Designing a minibinder against a DUF2442 domain-containing protein

A protein surface crowded with carboxylates is awkward to bind. Each acidic group is well hydrated, and a partner that covers it must compensate for the displaced water. The site considered here, on a DUF2442 domain-containing protein from Pseudomonadota, spreads such groups across strands, loops and a helix, with nonpolar side chains among them.

Target sequence: MSKKLRVNIELDMTVPDDWQIAETDDGIGVLKLSDGRFLDLTFEPMVAADLGGAWSNDVSEEFMNDLLDMVDAESVSYELKQVLN

The starting design is a helical minibinder of 94 residues: SIISEKNLEIISQLEKIYNILEEMEKNPEYADKKYVRRARSIQRRLFTKLGILPKKDAEFQERIKEIKAEGNPVLASIKIAKAQIELVIEKLKQ

Predicted starting complex, target first:
Amino acid sequence: MSKKLRVNIELDMTVPDDWQIAETDDGIGVLKLSDGRFLDLTFEPMVAADLGGAWSNDVSEEFMNDLLDMVDAESVSYELKQVLN
Amino acid sequence: SIISEKNLEIISQLEKIYNILEEMEKNPEYADKKYVRRARSIQRRLFTKLGILPKKDAEFQERIKEIKAEGNPVLASIKIAKAQIELVIEKLKQ
Repeated sequence: MSKKLRVNIELDMTVPDDWQIAETDDGIGVLKLSDGRFLDLTFEPMVAADLGGAWSNDVSEEFMNDLLDMVDAESVSYELKQVLN
Repeated sequence: SIISEKNLEIISQLEKIYNILEEMEKNPEYADKKYVRRARSIQRRLFTKLGILPKKDAEFQERIKEIKAEGNPVLASIKIAKAQIELVIEKLKQ
């Protein structure tokens, strides 16, 4: 028996005025930074043995494969909004 | 069918990624795990944009099971990334 899980991660950021939305050669949306580099934000699985424990991203590849196999759909979008006076 | 110029450019880039993954496959003990993980993320985002439903593709799911059954998780991750790219390229050529 299985369940459906929806994960929402939202970042509201204040960024430099010259940041831009760009597209990689393989068609993925990314951000262009002030210095000309490109940034893509992704989630980082962190695991701990208990709620008061140490969280780590050092997980086995088997665990990572099993986790990623559970992903039915992935979407990342960037939206830049002009701040008006 | 006629493949758009944009789809041909995306295919060309995906083929470059595929070739890098093939080199890693030869020596999985030296594989760049972060590179593989990002390559897989790119394909999942492209699945969404292209309407590909890998969980409803029985052949793809059987291939994933076979890859994981080989017992080498790092090699499995590389081979899964390659299988995902093949699925995206197939869709872009339609």

All structures and changes in binding described here come from computation, not from measurement. Each design is made from, and compared with, the working design, meaning the best so far. Its substitutions are carried forward only if it ranks higher.

1. The first design combines Q13H and I85V. Binder Q13, in helix 1, rests against target D25 and D26, while I85, in helix 4, makes no lasting contact. Carrying both substitutions, the binder is predicted to improve on the start, and it becomes the working design. H13 meets the same aspartates and V85 stays off the target, so the contacts do not explain the gain.

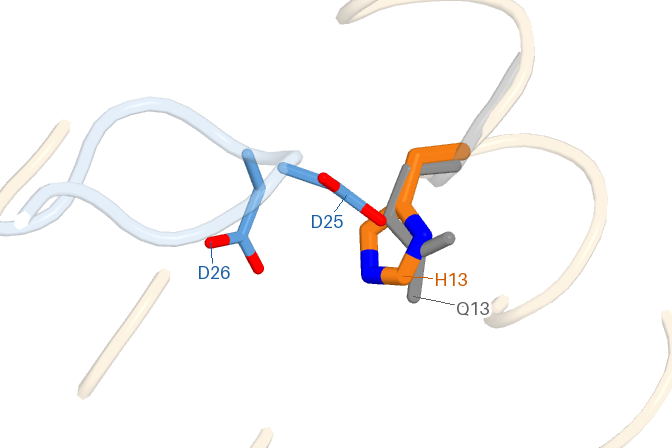
Q13H beside target D25 and D26, with the old side chain gray, the new one orange and target residues blue. Dashes in these pictures mark polar contacts in a single prediction; some don't hold up in repeat predictions, and the text doesn't count them.

2. R38F replaces a helix 2 arginine that forms a salt bridge with target D40, and I64L alters a helix 3 residue that grazes target D69. The predicted effect on binding is a probable impairment. F38 still lies against D40 but cannot pair with its charge, and binder L64 has no persistent contact. The lost bridge is a plausible cause, though it is not tested alone.

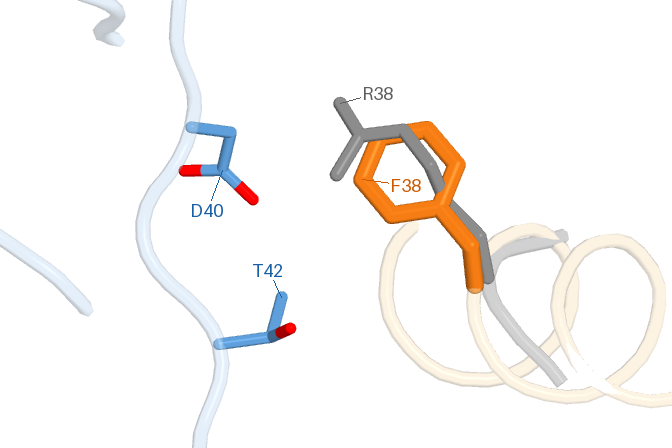
R38F with target D40 and T42.

3. R40D and I42D both fall in helix 2. Binder R40 hydrogen-bonds to target N65, leans on target L68 and pairs with target D69, while I42 touches target I28. With these substitutions, the binder is expected to hold the target less avidly. The aspartate at binder position 40 only brushes target L68, and the one at 42 sits near target D40. Lost polar contacts and charge repulsion may both contribute.

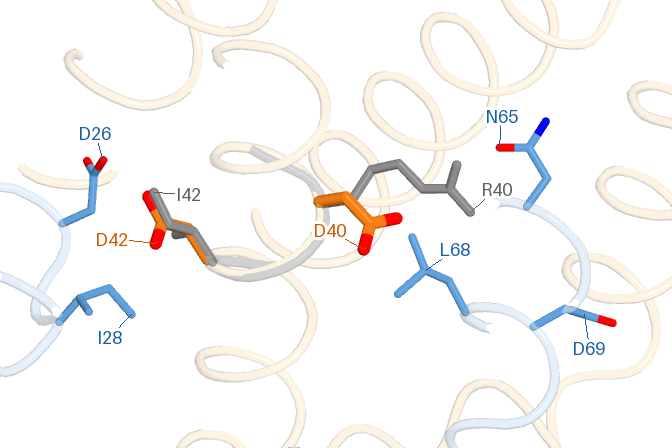
R40D and I42D among target D26, I28, N65, L68 and D69.

4. K68L replaces a helix 3 lysine that forms salt bridges with target D66 and D69. The variant shows improved predicted binding and becomes the working design. The new leucine settles against target N65, and binder K55 gains packing with target D72, although binder R40 loses its bridge to D69. Exposed ion pairs often barely repay their desolvation, which may be why a nonpolar contact serves better here.

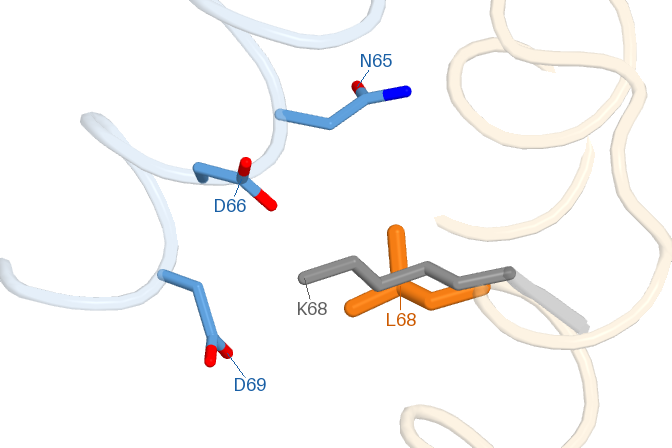
K68L beside target N65, D66 and D69.

5. T48K changes a helix 2 threonine that hydrogen-bonds to the backbone of target E74, and P73N changes a helix 4 proline lying against target E61 and E62. Carrying both, the binder is greatly impaired in computed binding. Binder K48 merely skims the target, and N73 keeps a backbone hydrogen bond to target N65 but loses the proline's packing. New contacts from binder N72 apparently cannot offset these losses.

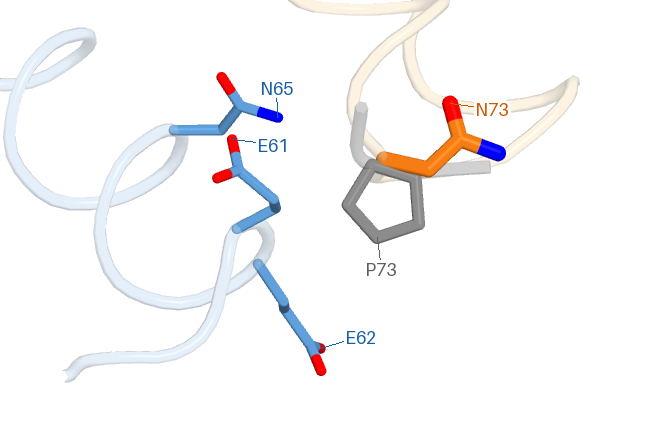
P73N with target E61, E62 and N65.

6. R38I and T48S alter the binder residues that engage target D40 and the backbone of target E74, respectively. The prediction is a large impairment. S48 preserves the hydrogen bond, whereas I38 loses steady contact, and binder K55 shifts its salt bridge from target D72 to D69. As in design 2, suspicion falls on the missing arginine, although the serine may share the cost.

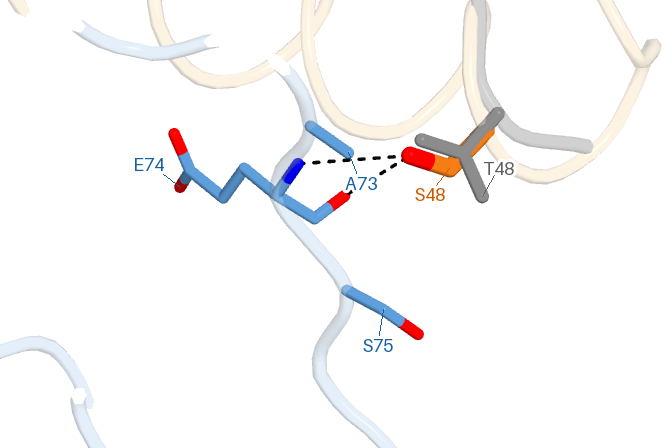
T48S beside target A73, E74 and S75.

7. K6Y replaces a helix 1 lysine paired with target E23, and S77Q lengthens a helix 4 serine that just reaches target E61 and N65. With both, the binder is expected to bind far less avidly. Y6 hydrogen-bonds to E23, while Q77 hydrogen-bonds to E61 and rests on N65. Losing the charge pair or confining a flexible glutamine could outweigh these new contacts.

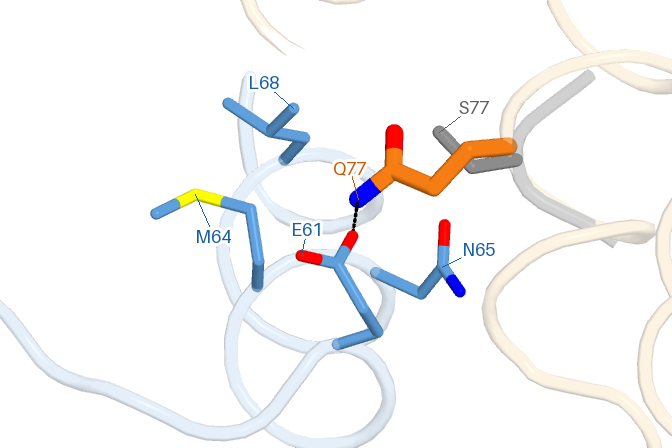
S77Q with target E61, M64, N65 and L68.

8. L68K restores lysine where the binder's leucine meets target N65, and V74I enlarges a helix 4 valine touching target E61. The variant shows reduced binding in the model. K68 regains its bridges to target D66 and D69, I74 still touches E61, and binder K55 loses its packing with target D72. This agrees with design 4, though V74I may also matter.

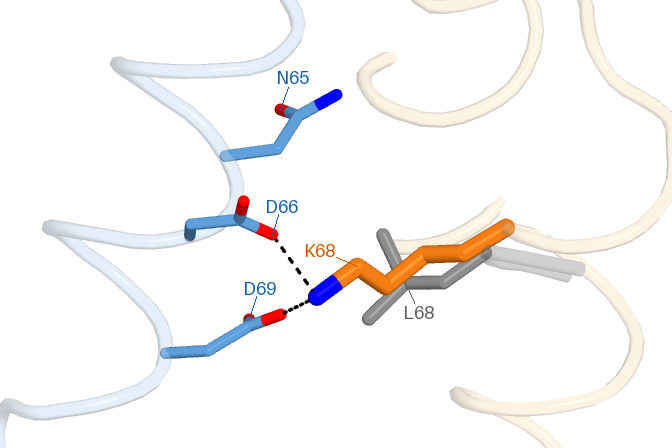
L68K beside target N65, D66 and D69.

9. I80L changes a helix 4 residue with no stable target contact. Carrying it, the binder is predicted to be impaired relative to the working design. L80 now reaches target N65, so the contacts offer no clear explanation. Moving the side chain's branch point may disturb the binder's own packing.

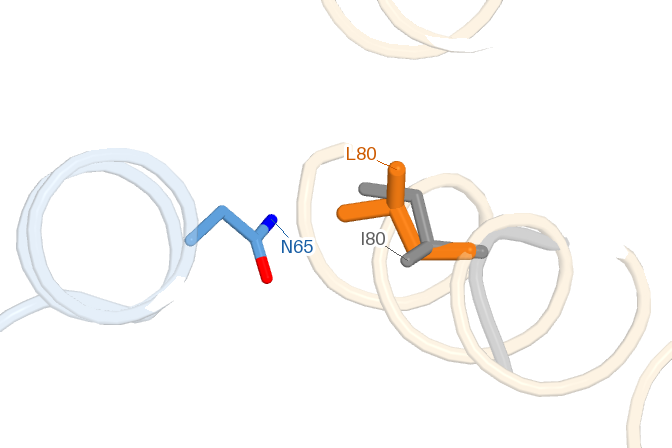
I80L with target N65.

10. K33Q replaces a helix 2 lysine lying against target E61. The computed verdict is a probable impairment, and a large one. Q33 keeps that contact but has no charge. Since this substitution stands alone, a reasonable inference is that the lysine attracts the acidic surface even without a steady salt bridge.

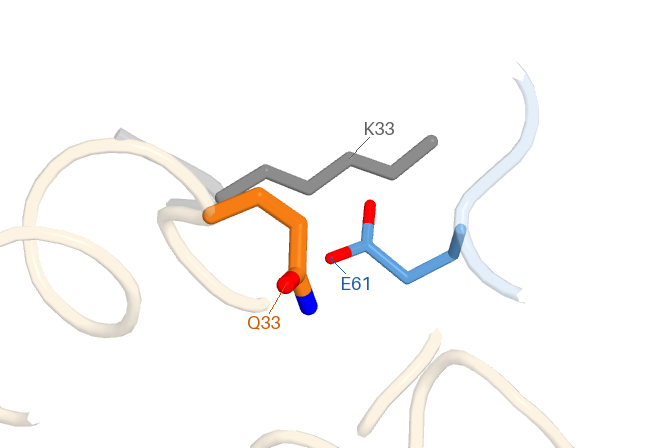
K33Q beside target E61.

11. K56E reverses the charge of a binder loop residue with no lasting target contact, and L68K replaces the leucine next to target N65. With the pair, the binder may well bind less avidly, according to the prediction. E56 remains off the target, while salt bridges return at binder K68 and R40. Additional bridges again bring no net gain, perhaps because of the lost leucine or the added negative charge.

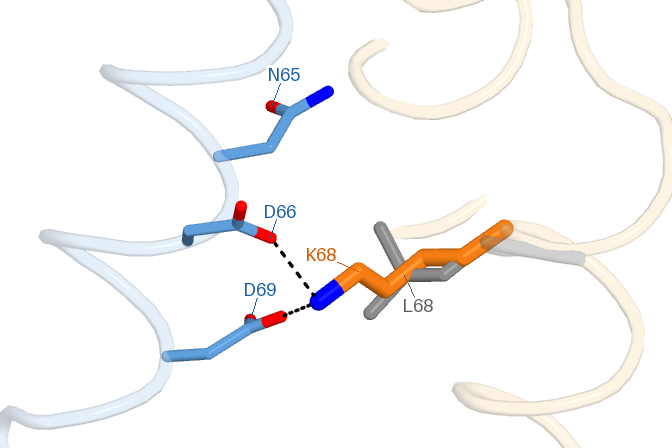
L68K with target N65, D66 and D69.

12. R45N shortens a helix 2 arginine that lies across target I28, E74 and V76 and forms salt bridges with target D40 and E74. The variant shows sharply reduced predicted binding. N45 still touches I28 and hydrogen-bonds to E74 and the V76 backbone, but the bridges are gone. Neutral hydrogen bonds seem a poor replacement for arginine's reach and charge between these carboxylates.

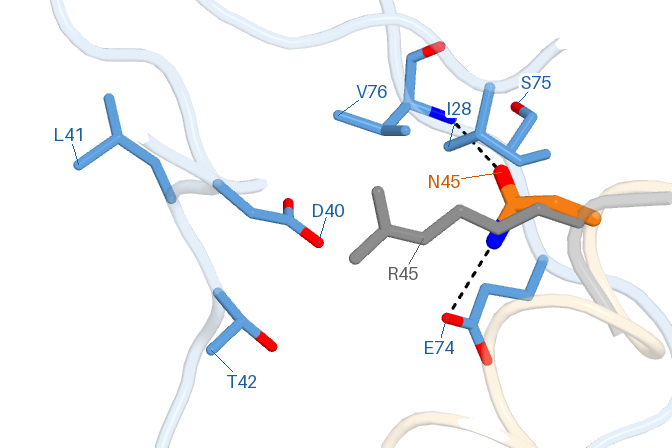
R45N among target I28, D40, L41, T42, E74, S75 and V76.

13. I10E changes a helix 1 isoleucine resting on target D26, and P73Y changes the proline against target E61 and E62. Carrying both, the binder is severely impaired in modelled binding. It cannot be placed reliably on the target, so its new contacts are unknown. A carboxylate near D26 and a bulky ring in the proline's place are both possible causes.

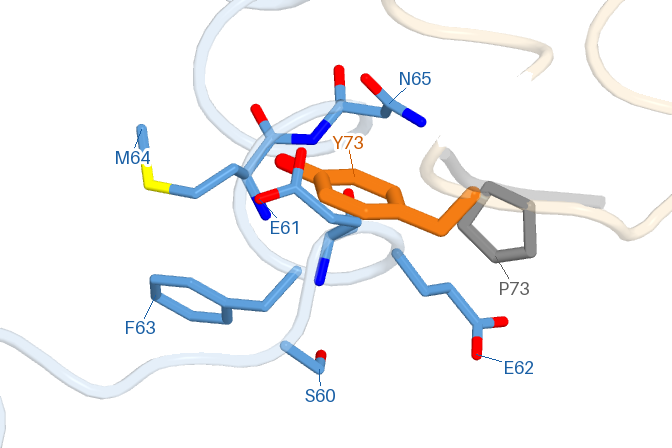
P73Y, with the variant overlaid on the working design's pose, beside target S60, E61, E62, F63, M64 and N65.

14. I10N and P73N put asparagine at those same positions, next to target D26 and to target E61 and E62. The predicted result is an impairment. Binder N10 only grazes the target loop, and N73 again keeps its backbone hydrogen bond while losing the packing. Close nonpolar contact may matter at both positions, but neither is varied alone.

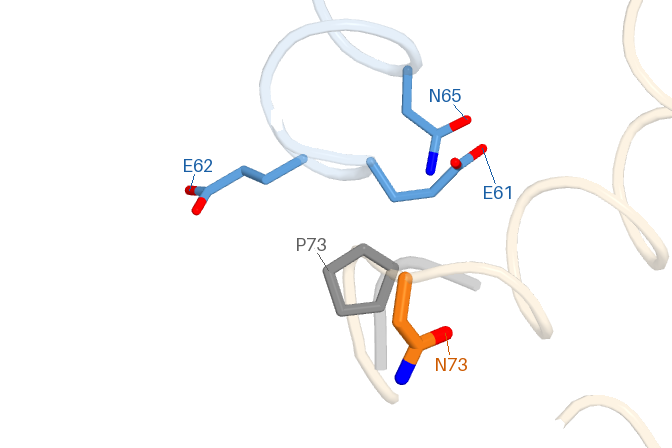
P73N beside target E61, E62 and N65.

15. I17K alters a helix 1 residue that scarcely reaches target D26, and I42V trims the helix 2 residue lying on target I28. With these substitutions, the binder is expected to bind more avidly, and it becomes the working design. K17 forms a salt bridge with D26, while V42 touches both D26 and I28. The new charge pair is an appealing explanation, although the smaller valine may also fit better.

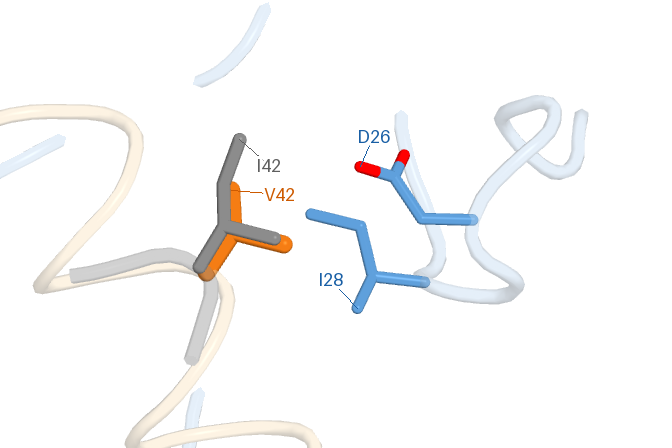
I42V with target D26 and I28.

16. S41T and R44L change helix 2 residues that engage target E74, the serine through a hydrogen bond and the arginine through a salt bridge. R44 also lies against target V71. The variant shows reduced computed binding. L44 retains the V71 contact, but T41 only brushes the target. Leaving E74 without these polar partners probably accounts for the decline.

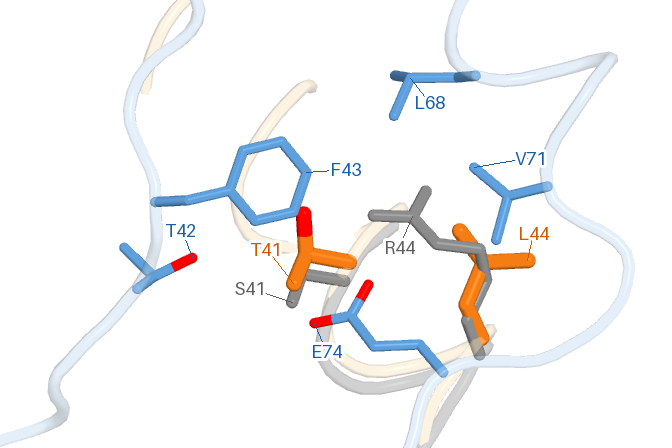
R44L and S41T among target T42, F43, L68, V71 and E74.

17. E9K in helix 1 and K34P in helix 2 replace residues with no sustained target contact. Carrying them, the binder is predicted to bind less well than the working design. Neither new residue engages the target, so the contacts leave this unexplained. Proline may distort helix 2, which supplies much of the interface.

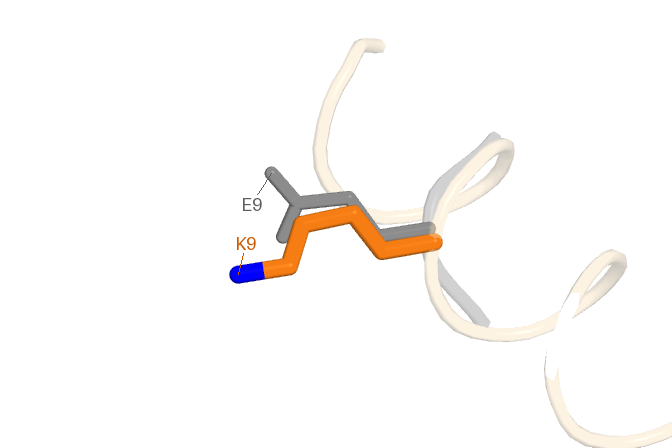
E9K, with no target residue near enough to be drawn.

18. L46R replaces a helix 2 leucine nestled against target D26 and I28. The prediction for binding is a large impairment. No dependable bound arrangement emerges, so any reason is tentative. The space beside I28 may require a compact nonpolar side chain despite the acidic groups nearby.

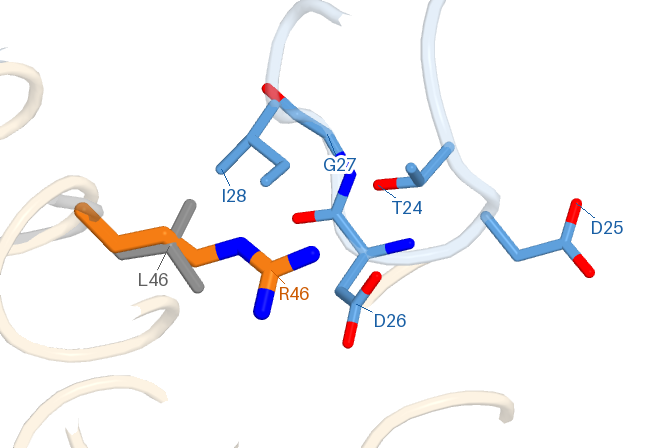
L46R, with the variant overlaid on the working design's pose, beside target T24, D25, D26, G27 and I28.

The best overall is design 15, which carries Q13H, I17K, I42V, K68L and I85V. It is predicted to bind far better than the start, and its interface is modelled with confidence.

Final sequence: SIISEKNLEIISHLEKKYNILEEMEKNPEYADKKYVRRARSVQRRLFTKLGILPKKDAEFQERIKEILAEGNPVLASIKIAKAQVELVIEKLKQ

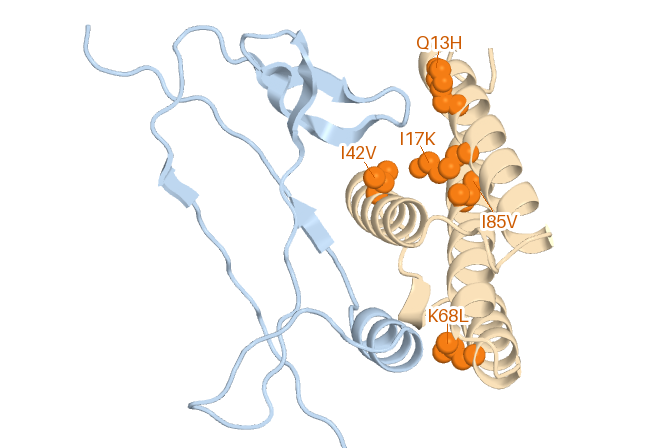
The final complex, with the target pale blue, the binder pale orange and side chains that differ from the start as orange spheres.

The predictions favor a binder whose helix 2 places positive charges precisely. Binder R45 pairs with target D40 and E74, supported by binder R38, R44 and S41, while binder K33 lies by target E61. The evidence is most direct for R45 and K33, each of which is changed alone. Binder R40 and T48 add hydrogen bonds to target N65 and the E74 backbone, and in helix 1, K6 and K17 pair with target E23 and D26.

The predictions also favor nonpolar side chains among these charges: binder I10, V42 and L46 over the patch formed by target D26 and I28, and binder L68 and P73 against the target helix. They argue against neutralizing the basic interface residues of helix 2, adding carboxylates near the target's own, or putting proline into that helix. Yet positive charge does not suit every position, for even on this acidic target, leucine is predicted to serve better than arginine at binder position 46 and better than lysine at 68.